A glutamate on a helix of the actinomycete UPF0102 protein EDF46_0786 lay at the heart of a nanobody's modelled binding site, with nonpolar side chains and further glutamates around it. The structures and binding effects described here were predicted by computer and are at best plausible estimates, since nothing was measured.

Target sequence: MTEDRTHSSPDRGSSPDRGSRLELGAAGEEIAAEYLRECGYRVLARNWRCPEGEIDIVVADDDWVVVVEVKTRSSHAAGHPFESVTPTKLARLRRLTGAWARENPREGSRLRVDAVAVTVAGTAPPTVEHLENVA

Starting nanobody sequence: QVQLQESGGGLVQAGGSLRLSCAVSGIPASSAATYWYRQAPGKQRELVAIIFTSGKTYYADSAKGRFTISRDNTKNTVYLQMDNLKPEDTAVYYCNALYLLRHYWGQGTQVTVSS

Backbone model:
Amino acid sequence: MTEDRTHSSPDRGSSPDRGSRLELGAAGEEIAAEYLRECGYRVLARNWRCPEGEIDIVVADDDWVVVVEVKTRSSHAAGHPFESVTPTKLARLRRLTGAWARENPREGSRLRVDAVAVTVAGTAPPTVEHLENVA
Amino acid sequence: QVQLQESGGGLVQAGGSLRLSCAVSGIPASSAATYWYRQAPGKQRELVAIIFTSGKTYYADSAKGRFTISRDNTKNTVYLQMDNLKPEDTAVYYCNALYLLRHYWGQGTQVTVSS
């Protein structure tokens, strides 16, 4: 998103920060990105696209470049988000990881695929579940 | 050391407006995602709105179109502007900050909407 001036103006004497309004899935990705930064990762890319598909988040630390698949749900009753991460989807994520690495070479780093599940249940603060090295 | 203090609640007539404030101390307000929750008598607490460290926002269905969350970094304060208030908006409103993987809560401010 290159333009950030879509919100209504305030009519009071303050200048509040009112960035773009997100839908649930995008809010889940934002929560995941903030979680990953607090874990010590730097975000390299979000919603990165190539002919083979899209990567939700790419992060890195000194040792790893990590491709992160994010799943968001509005309640625990909708089944566990990781149950939808099938062997076929993992194979696709490995292929996307290879595509990203070929376009963005990074000397000395290893590659990993992680899954992050975000639950925005509405009655409690959002929860994050993080599975490392799923592929 | 992270502390949150809500203010701006009170009694308001239906159709009116009210602005709640969440004063943040101990950290820059921009360094934490901030949430507004509410709890009506006899009901479970429910999410109202989120403002992320990026400034992006999320609203629960009950708040869409009527409520606006915002952050003023010079005052280190997060606001909830509530317009077209209805009696069912009557609740204690709480702010919550997520900082370094911990959630911090304020004490709440009462909003009462009379018909």

Residues are numbered sequentially along each chain, without an antibody numbering scheme. That central glutamate, the target's Glu34, faced the nanobody's CDR2, while CDR3 reached toward Glu38 and the framework lay against the loop from Gly122 to Pro126. All mutations were in the nanobody, and each step was made on, and compared with, the running best.

The first step, Y58F, took the hydroxyl from a CDR2 tyrosine that rested on the target's Glu23, Leu24 and Ala27. This was expected to reduce affinity sharply. No reliable binding pose emerged, which the contacts did not explain, as the hydroxyl had no identified hydrogen bond.

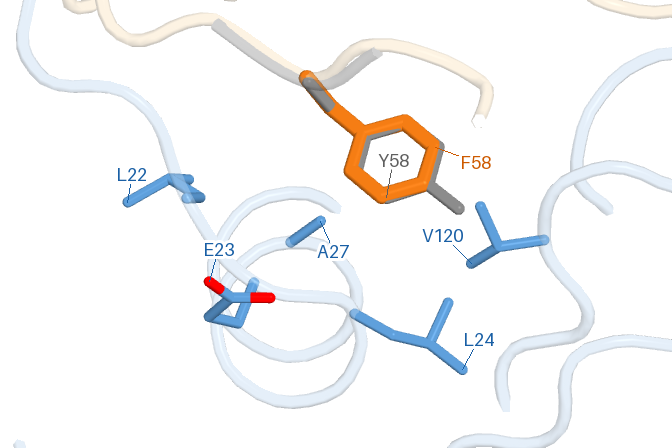
Y58F near target Glu23, Leu24 and Ala27, with the old side chain gray, the new one orange and target residues blue. The close-ups each come from a single predicted structure, whose polar contacts are dashed; the description keeps to bonds found in a majority of the models.

H103N replaced a CDR3 histidine lying against the target's Pro125. The mutation was expected to enhance affinity and entered the running best. Asn103 touched the same proline, so a ring seemed unnecessary there, although the source of the gain was unclear.

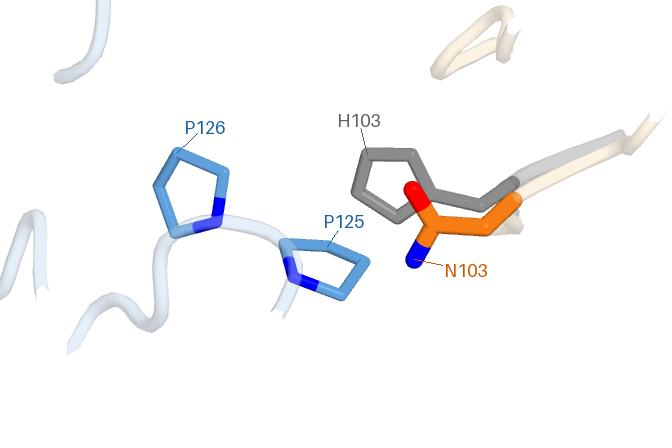
H103N beside target Pro125 and Pro126.

G55Q added a side chain to a CDR2 glycine whose backbone was hydrogen-bonded to that of the target's Gly19. Predicted affinity hardly moved, and the running best stood. Gln55 lost the bond and only grazed the target's Arg18, suggesting that the bond contributed little.

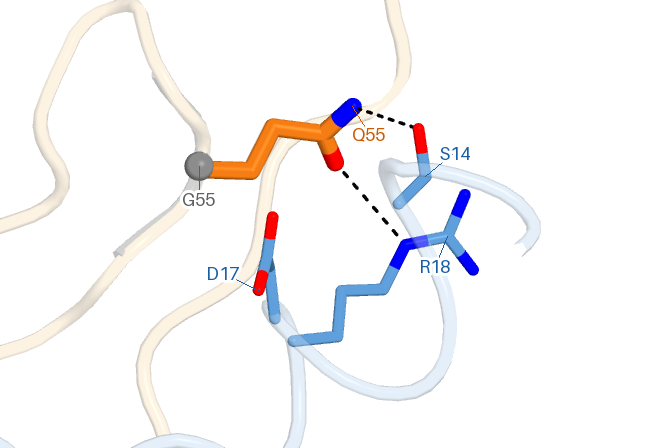
G55Q with target Ser14, Asp17 and Arg18.

In CDR3, Y99D exchanged a tyrosine that just brushed the target's Glu38 for aspartate. A large reduction in affinity was expected. The complex could no longer be modelled with confidence, perhaps because the new carboxylate repelled the glutamate.

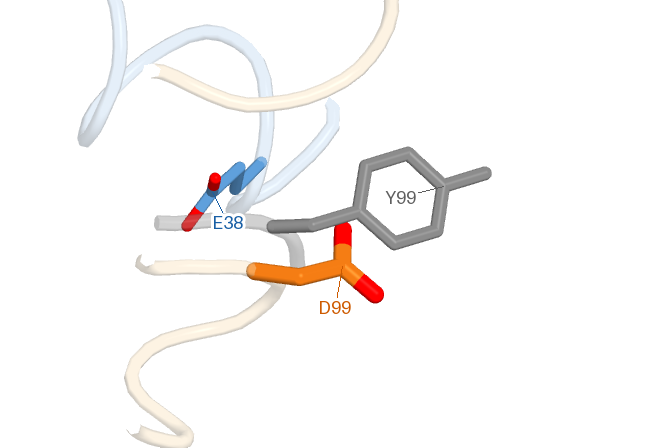
Y99D near target Glu38.

The next step paired T53S with K56E in CDR2. Thr53 had packed against the target's Glu34 and hydrogen-bonded to it through both backbone and side chain; Lys56 had touched the target's Leu22 and formed a salt bridge with Glu30. The pair was expected to reduce affinity greatly. No dependable pose remained. Placing an acid opposite Glu30 was a plausible cause, though the loss of threonine's methyl group could also have mattered.

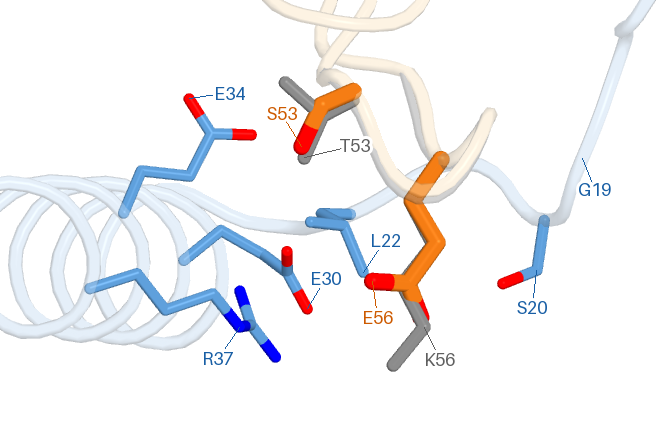
T53S and K56E laid onto the earlier pose, near target Leu22, Glu30 and Glu34.

T53K and Y99E then altered the threonine bonded to the target's Glu34 and the tyrosine at the edge of Glu38. Expected affinity fell steeply, and the nanobody found no convincing placement. As with Asp99, repulsion from Glu38 may have been responsible, but the two mutations were not separated.

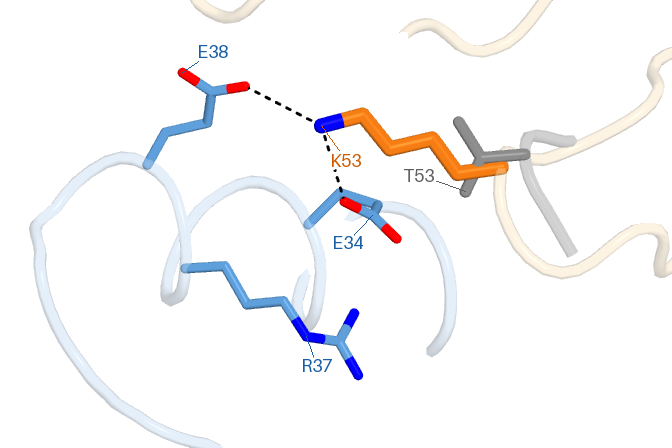
T53K with target Glu34, Arg37 and Glu38.

G55H returned to the glycine bonded to the target's Gly19. It was expected to leave affinity essentially unchanged and was not kept. His55 merely skimmed Gly19, again suggesting that the backbone bond was dispensable.

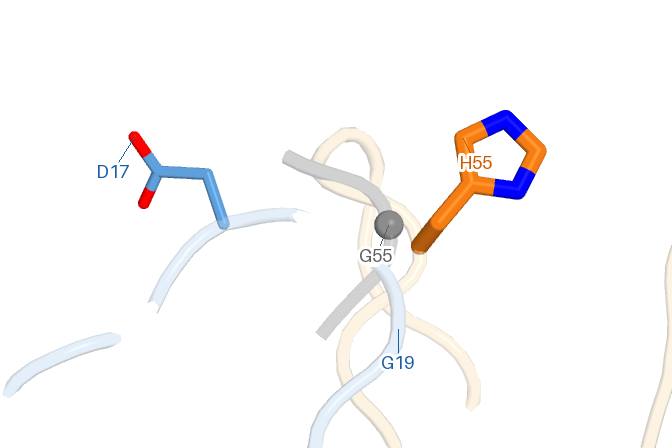
G55H near target Asp17 and Gly19.

T53N put an amide in place of the threonine that gripped the target's Glu34. This mutation was expected to reduce affinity. Asn53 retained the backbone hydrogen bond but lost the side-chain bond and the packing, and the nanobody's Leu47 lost its backbone bond to the target's Gly122. A looser fit on the helix may have unsettled the framework contact as well.

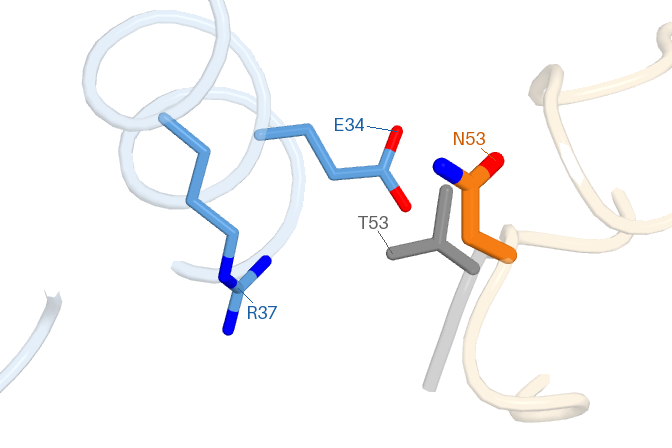
T53N beside target Glu34 and Arg37.

Y58S and Y59I removed neighboring CDR2 rings, the first lying on the target's Glu23, Leu24 and Ala27, the second on Arg21. Together they were expected to reduce affinity severely. The pose became uncertain, possibly because neither replacement offered a tyrosine's broad, flat surface.

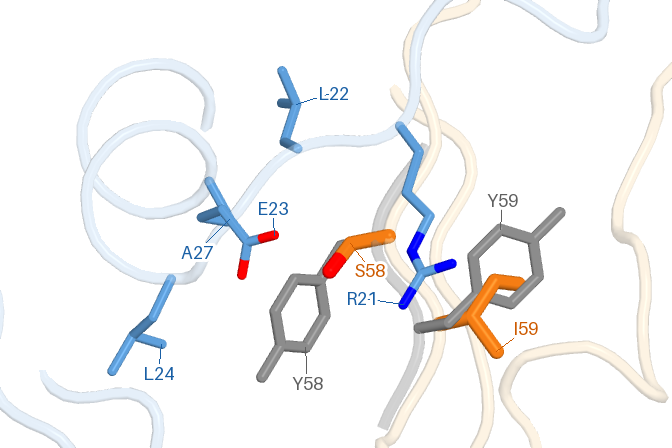
Y58S and Y59I laid onto the earlier pose, near target Arg21, Glu23, Leu24 and Ala27.

Y35Q changed the nanobody's CDR1 tyrosine on the target's Pro126, while F52W enlarged the CDR2 phenylalanine nestled among the target's Leu22, Ala27, Glu30, Ile31 and Glu34. The prediction was a major loss of affinity, with no trustworthy pose. Tryptophan may have been too bulky, or glutamine a poor substitute for a ring against proline.

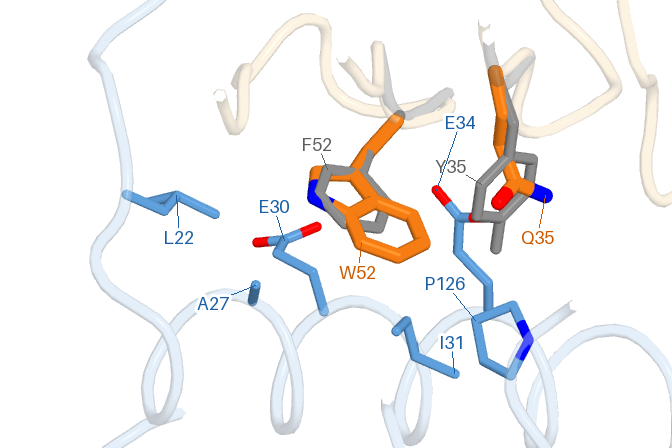
Y35Q and F52W laid onto the earlier pose, near target Ala27, Ile31, Glu34 and Pro126.

F52Y added a hydroxyl to that same phenylalanine, and N103F replaced the asparagine on the target's Pro125. Affinity was expected to drop drastically. No clear binding arrangement was found. A hydroxyl might have been costly to bury beside the target's Ala27 and Ile31, but Phe103 could equally have been at fault.

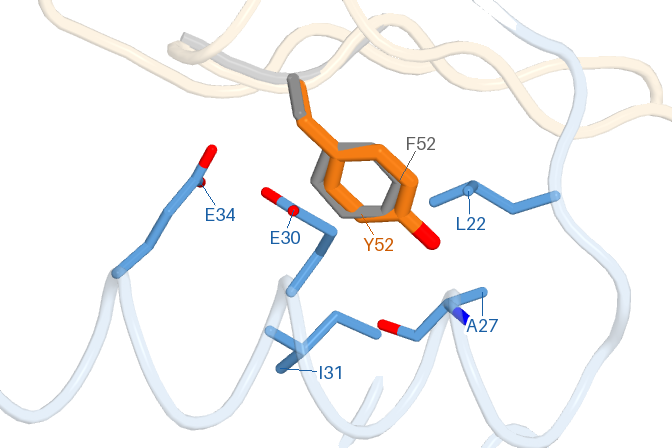
F52Y laid onto the earlier pose, among target Leu22, Ala27, Glu30, Ile31 and Glu34.

S54F and G55N came next, at a CDR2 serine lightly touching the target's Glu30 and Glu34 and at the glycine bonded to Gly19. They were expected to reduce affinity by a wide margin, and the model settled on no firm pose. Since position 55 had accepted glutamine and histidine, a bulky ring crowding the glutamates was the likelier cause.

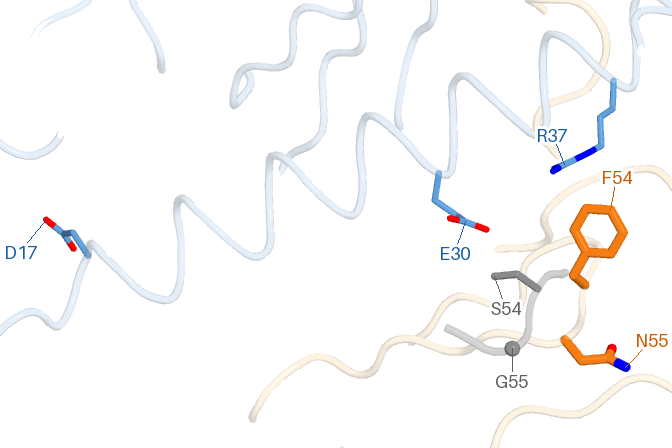
S54F and G55N with target Asp17, Glu30 and Arg37.

Y58D placed an acid where tyrosine had covered the target's Glu23, Leu24 and Ala27. A heavy loss of affinity was expected. The interface could not be reliably predicted. Lost packing and repulsion from Glu23 may have contributed, although phenylalanine had fared badly here even with a neutral ring.

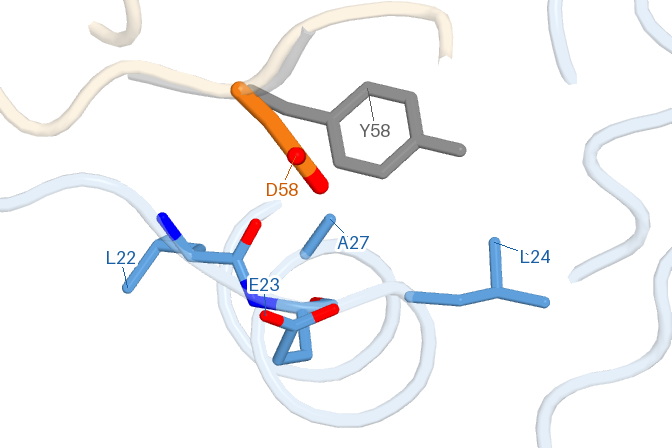
Y58D laid onto the earlier pose, near target Glu23, Leu24 and Ala27.

A33S gave a hydroxyl to a CDR1 alanine just within reach of the target's Glu34, and Y59F took one from the tyrosine on Arg21. This combination was expected to enhance affinity and became the running best. Ser33 hydrogen-bonded to Glu34, Phe59 stayed against Arg21, and the nanobody's framework Arg45 gained a bond to the backbone of the target's Thr123. A small donor suits a carboxylate, though neither mutation could be credited alone.

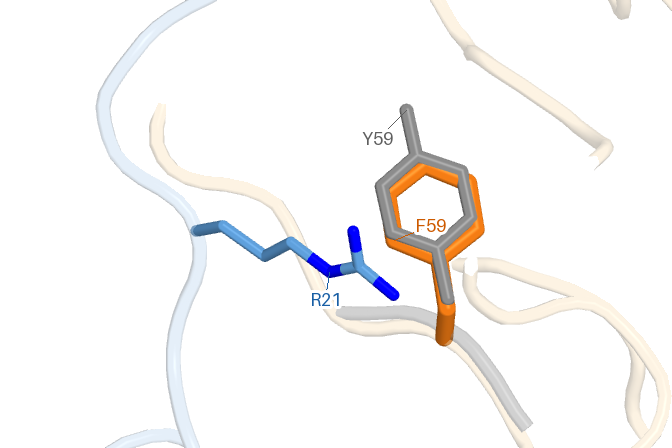
Y59F against target Arg21.

F52A removed the ring seated among the target's Leu22, Ala27, Glu30, Ile31 and Glu34. A reduction in affinity was expected. Ala52 touched only Glu30, and the nanobody shifted: its Tyr35 met the target's Ile31, its Tyr37 moved from Ala124 to Pro126, its Leu47 moved from Gly122 to Ala121, and its Lys56 left Leu22. The ring had apparently held the wider interface in register.

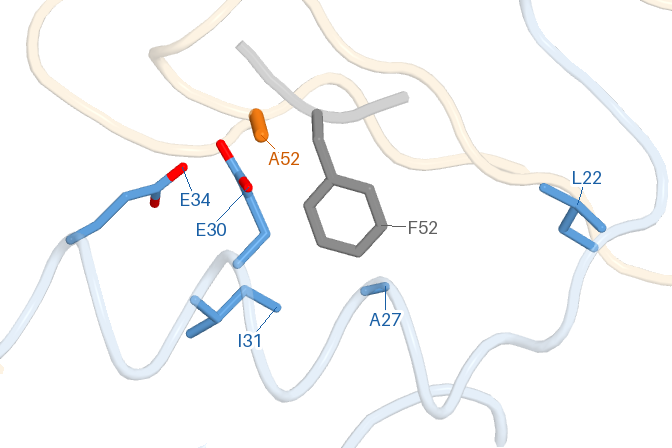
F52A among target Leu22, Ala27, Glu30, Ile31 and Glu34.

Y99R and L101F changed CDR3, where Tyr99 had brushed the target's Glu38 and Leu101 had packed against it and made a backbone hydrogen bond to it. Enhanced affinity was expected, and both mutations joined the running best. Phe101 lost that bond but spread across the target's Tyr35, Glu38 and Cys39, while Arg99 only grazed Glu38. Broader packing, a complementary charge or both may have helped.

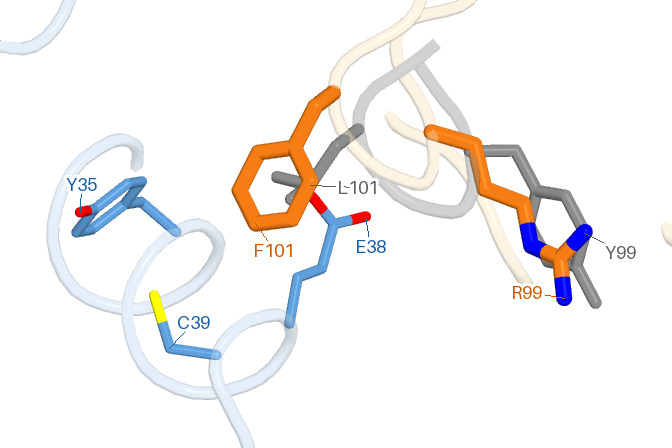
Y99R and L101F near target Tyr35, Glu38 and Cys39.

F52V and Y58Q replaced the rings that flanked the target's Ala27, one reaching Ile31 and the other Leu24. They were expected to reduce affinity dramatically. No credible pose survived, presumably because both positions were sensitive to substitution.

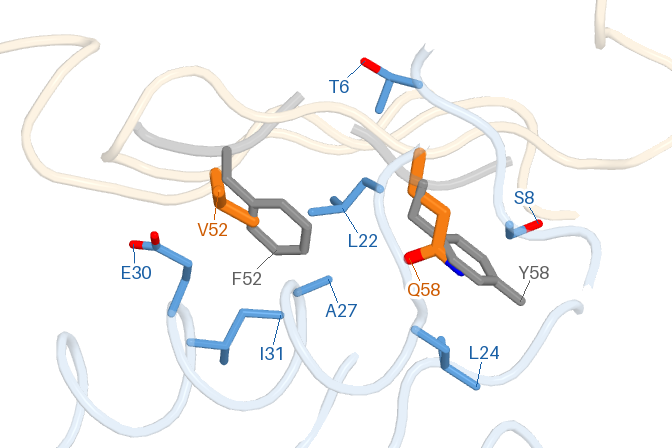
F52V and Y58Q with target Leu22, Leu24, Ala27 and Ile31.

T53K and K56L took away the threonine on the target's Glu34 and the lysine that bridged to Glu30 but also lay near the like-charged Arg46. Affinity was expected to stay about level, so the running best was retained. Lys53 kept the backbone bond and packing on Glu34 and formed a salt bridge with the target's Glu38, while Leu56 rested on Ser20 and Leu22. One salt bridge may have compensated for the other. Lysine's acceptance here also cast suspicion on Glu99 in the earlier pairing.

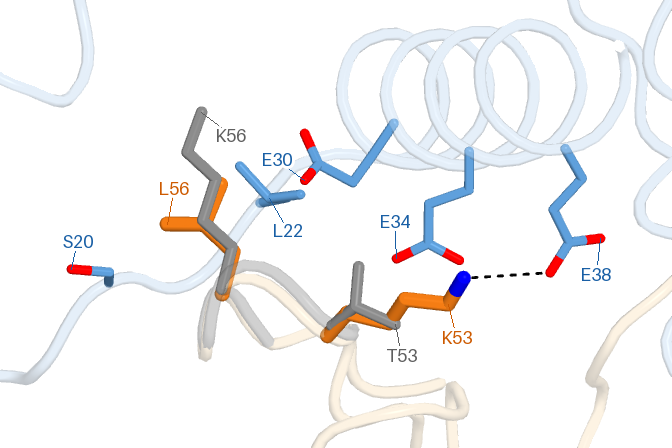
T53K and K56L near target Ser20, Leu22, Glu30, Glu34 and Glu38.

The best design overall carried A33S, Y59F, Y99R, L101F and H103N. Its interface was confidently modelled, and it was expected to have much higher affinity than the starting nanobody.

Final nanobody sequence: QVQLQESGGGLVQAGGSLRLSCAVSGIPASSASTYWYRQAPGKQRELVAIIFTSGKTYFADSAKGRFTISRDNTKNTVYLQMDNLKPEDTAVYYCNALRLFRNYWGQGTQVTVSS

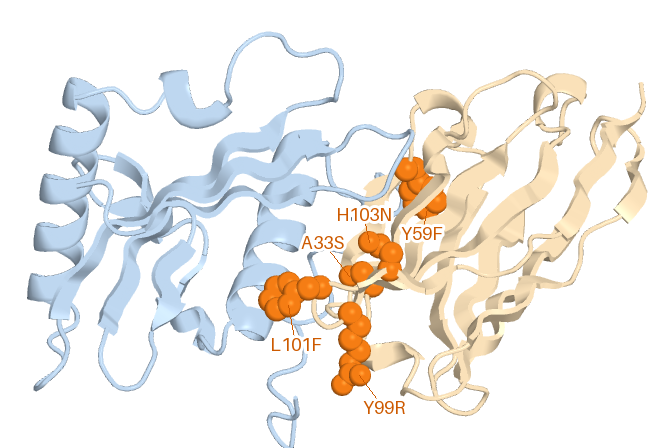
The final complex, with the target pale blue, the nanobody pale orange and side chains that differ from the start as orange spheres.

The predictions favored a binder with Phe52 in the patch around the target's Ala27 and Ile31, and Tyr58 beside Leu24; every variant that altered either lost predicted affinity. Around the target's Glu30, Glu34 and Glu38, they favored hydrogen-bond donors and positive charge, supplied by Ser33, Thr53, Ser54, Lys56 and Arg99. Rings at binder positions 59 and 101 suited the target's Arg21 and Tyr35, respectively, though the evidence came from paired mutations. Along the target's loop from Gly122 to Pro126, asparagine was preferred to histidine at binder position 103, alongside contacts from the nanobody's Tyr35 and framework. Position 55 appeared permissive. The predictions argued against an acid at binder positions 58 or 99 and asparagine at 53, and, less certainly, against an acid at 56 or a bulky ring at 54.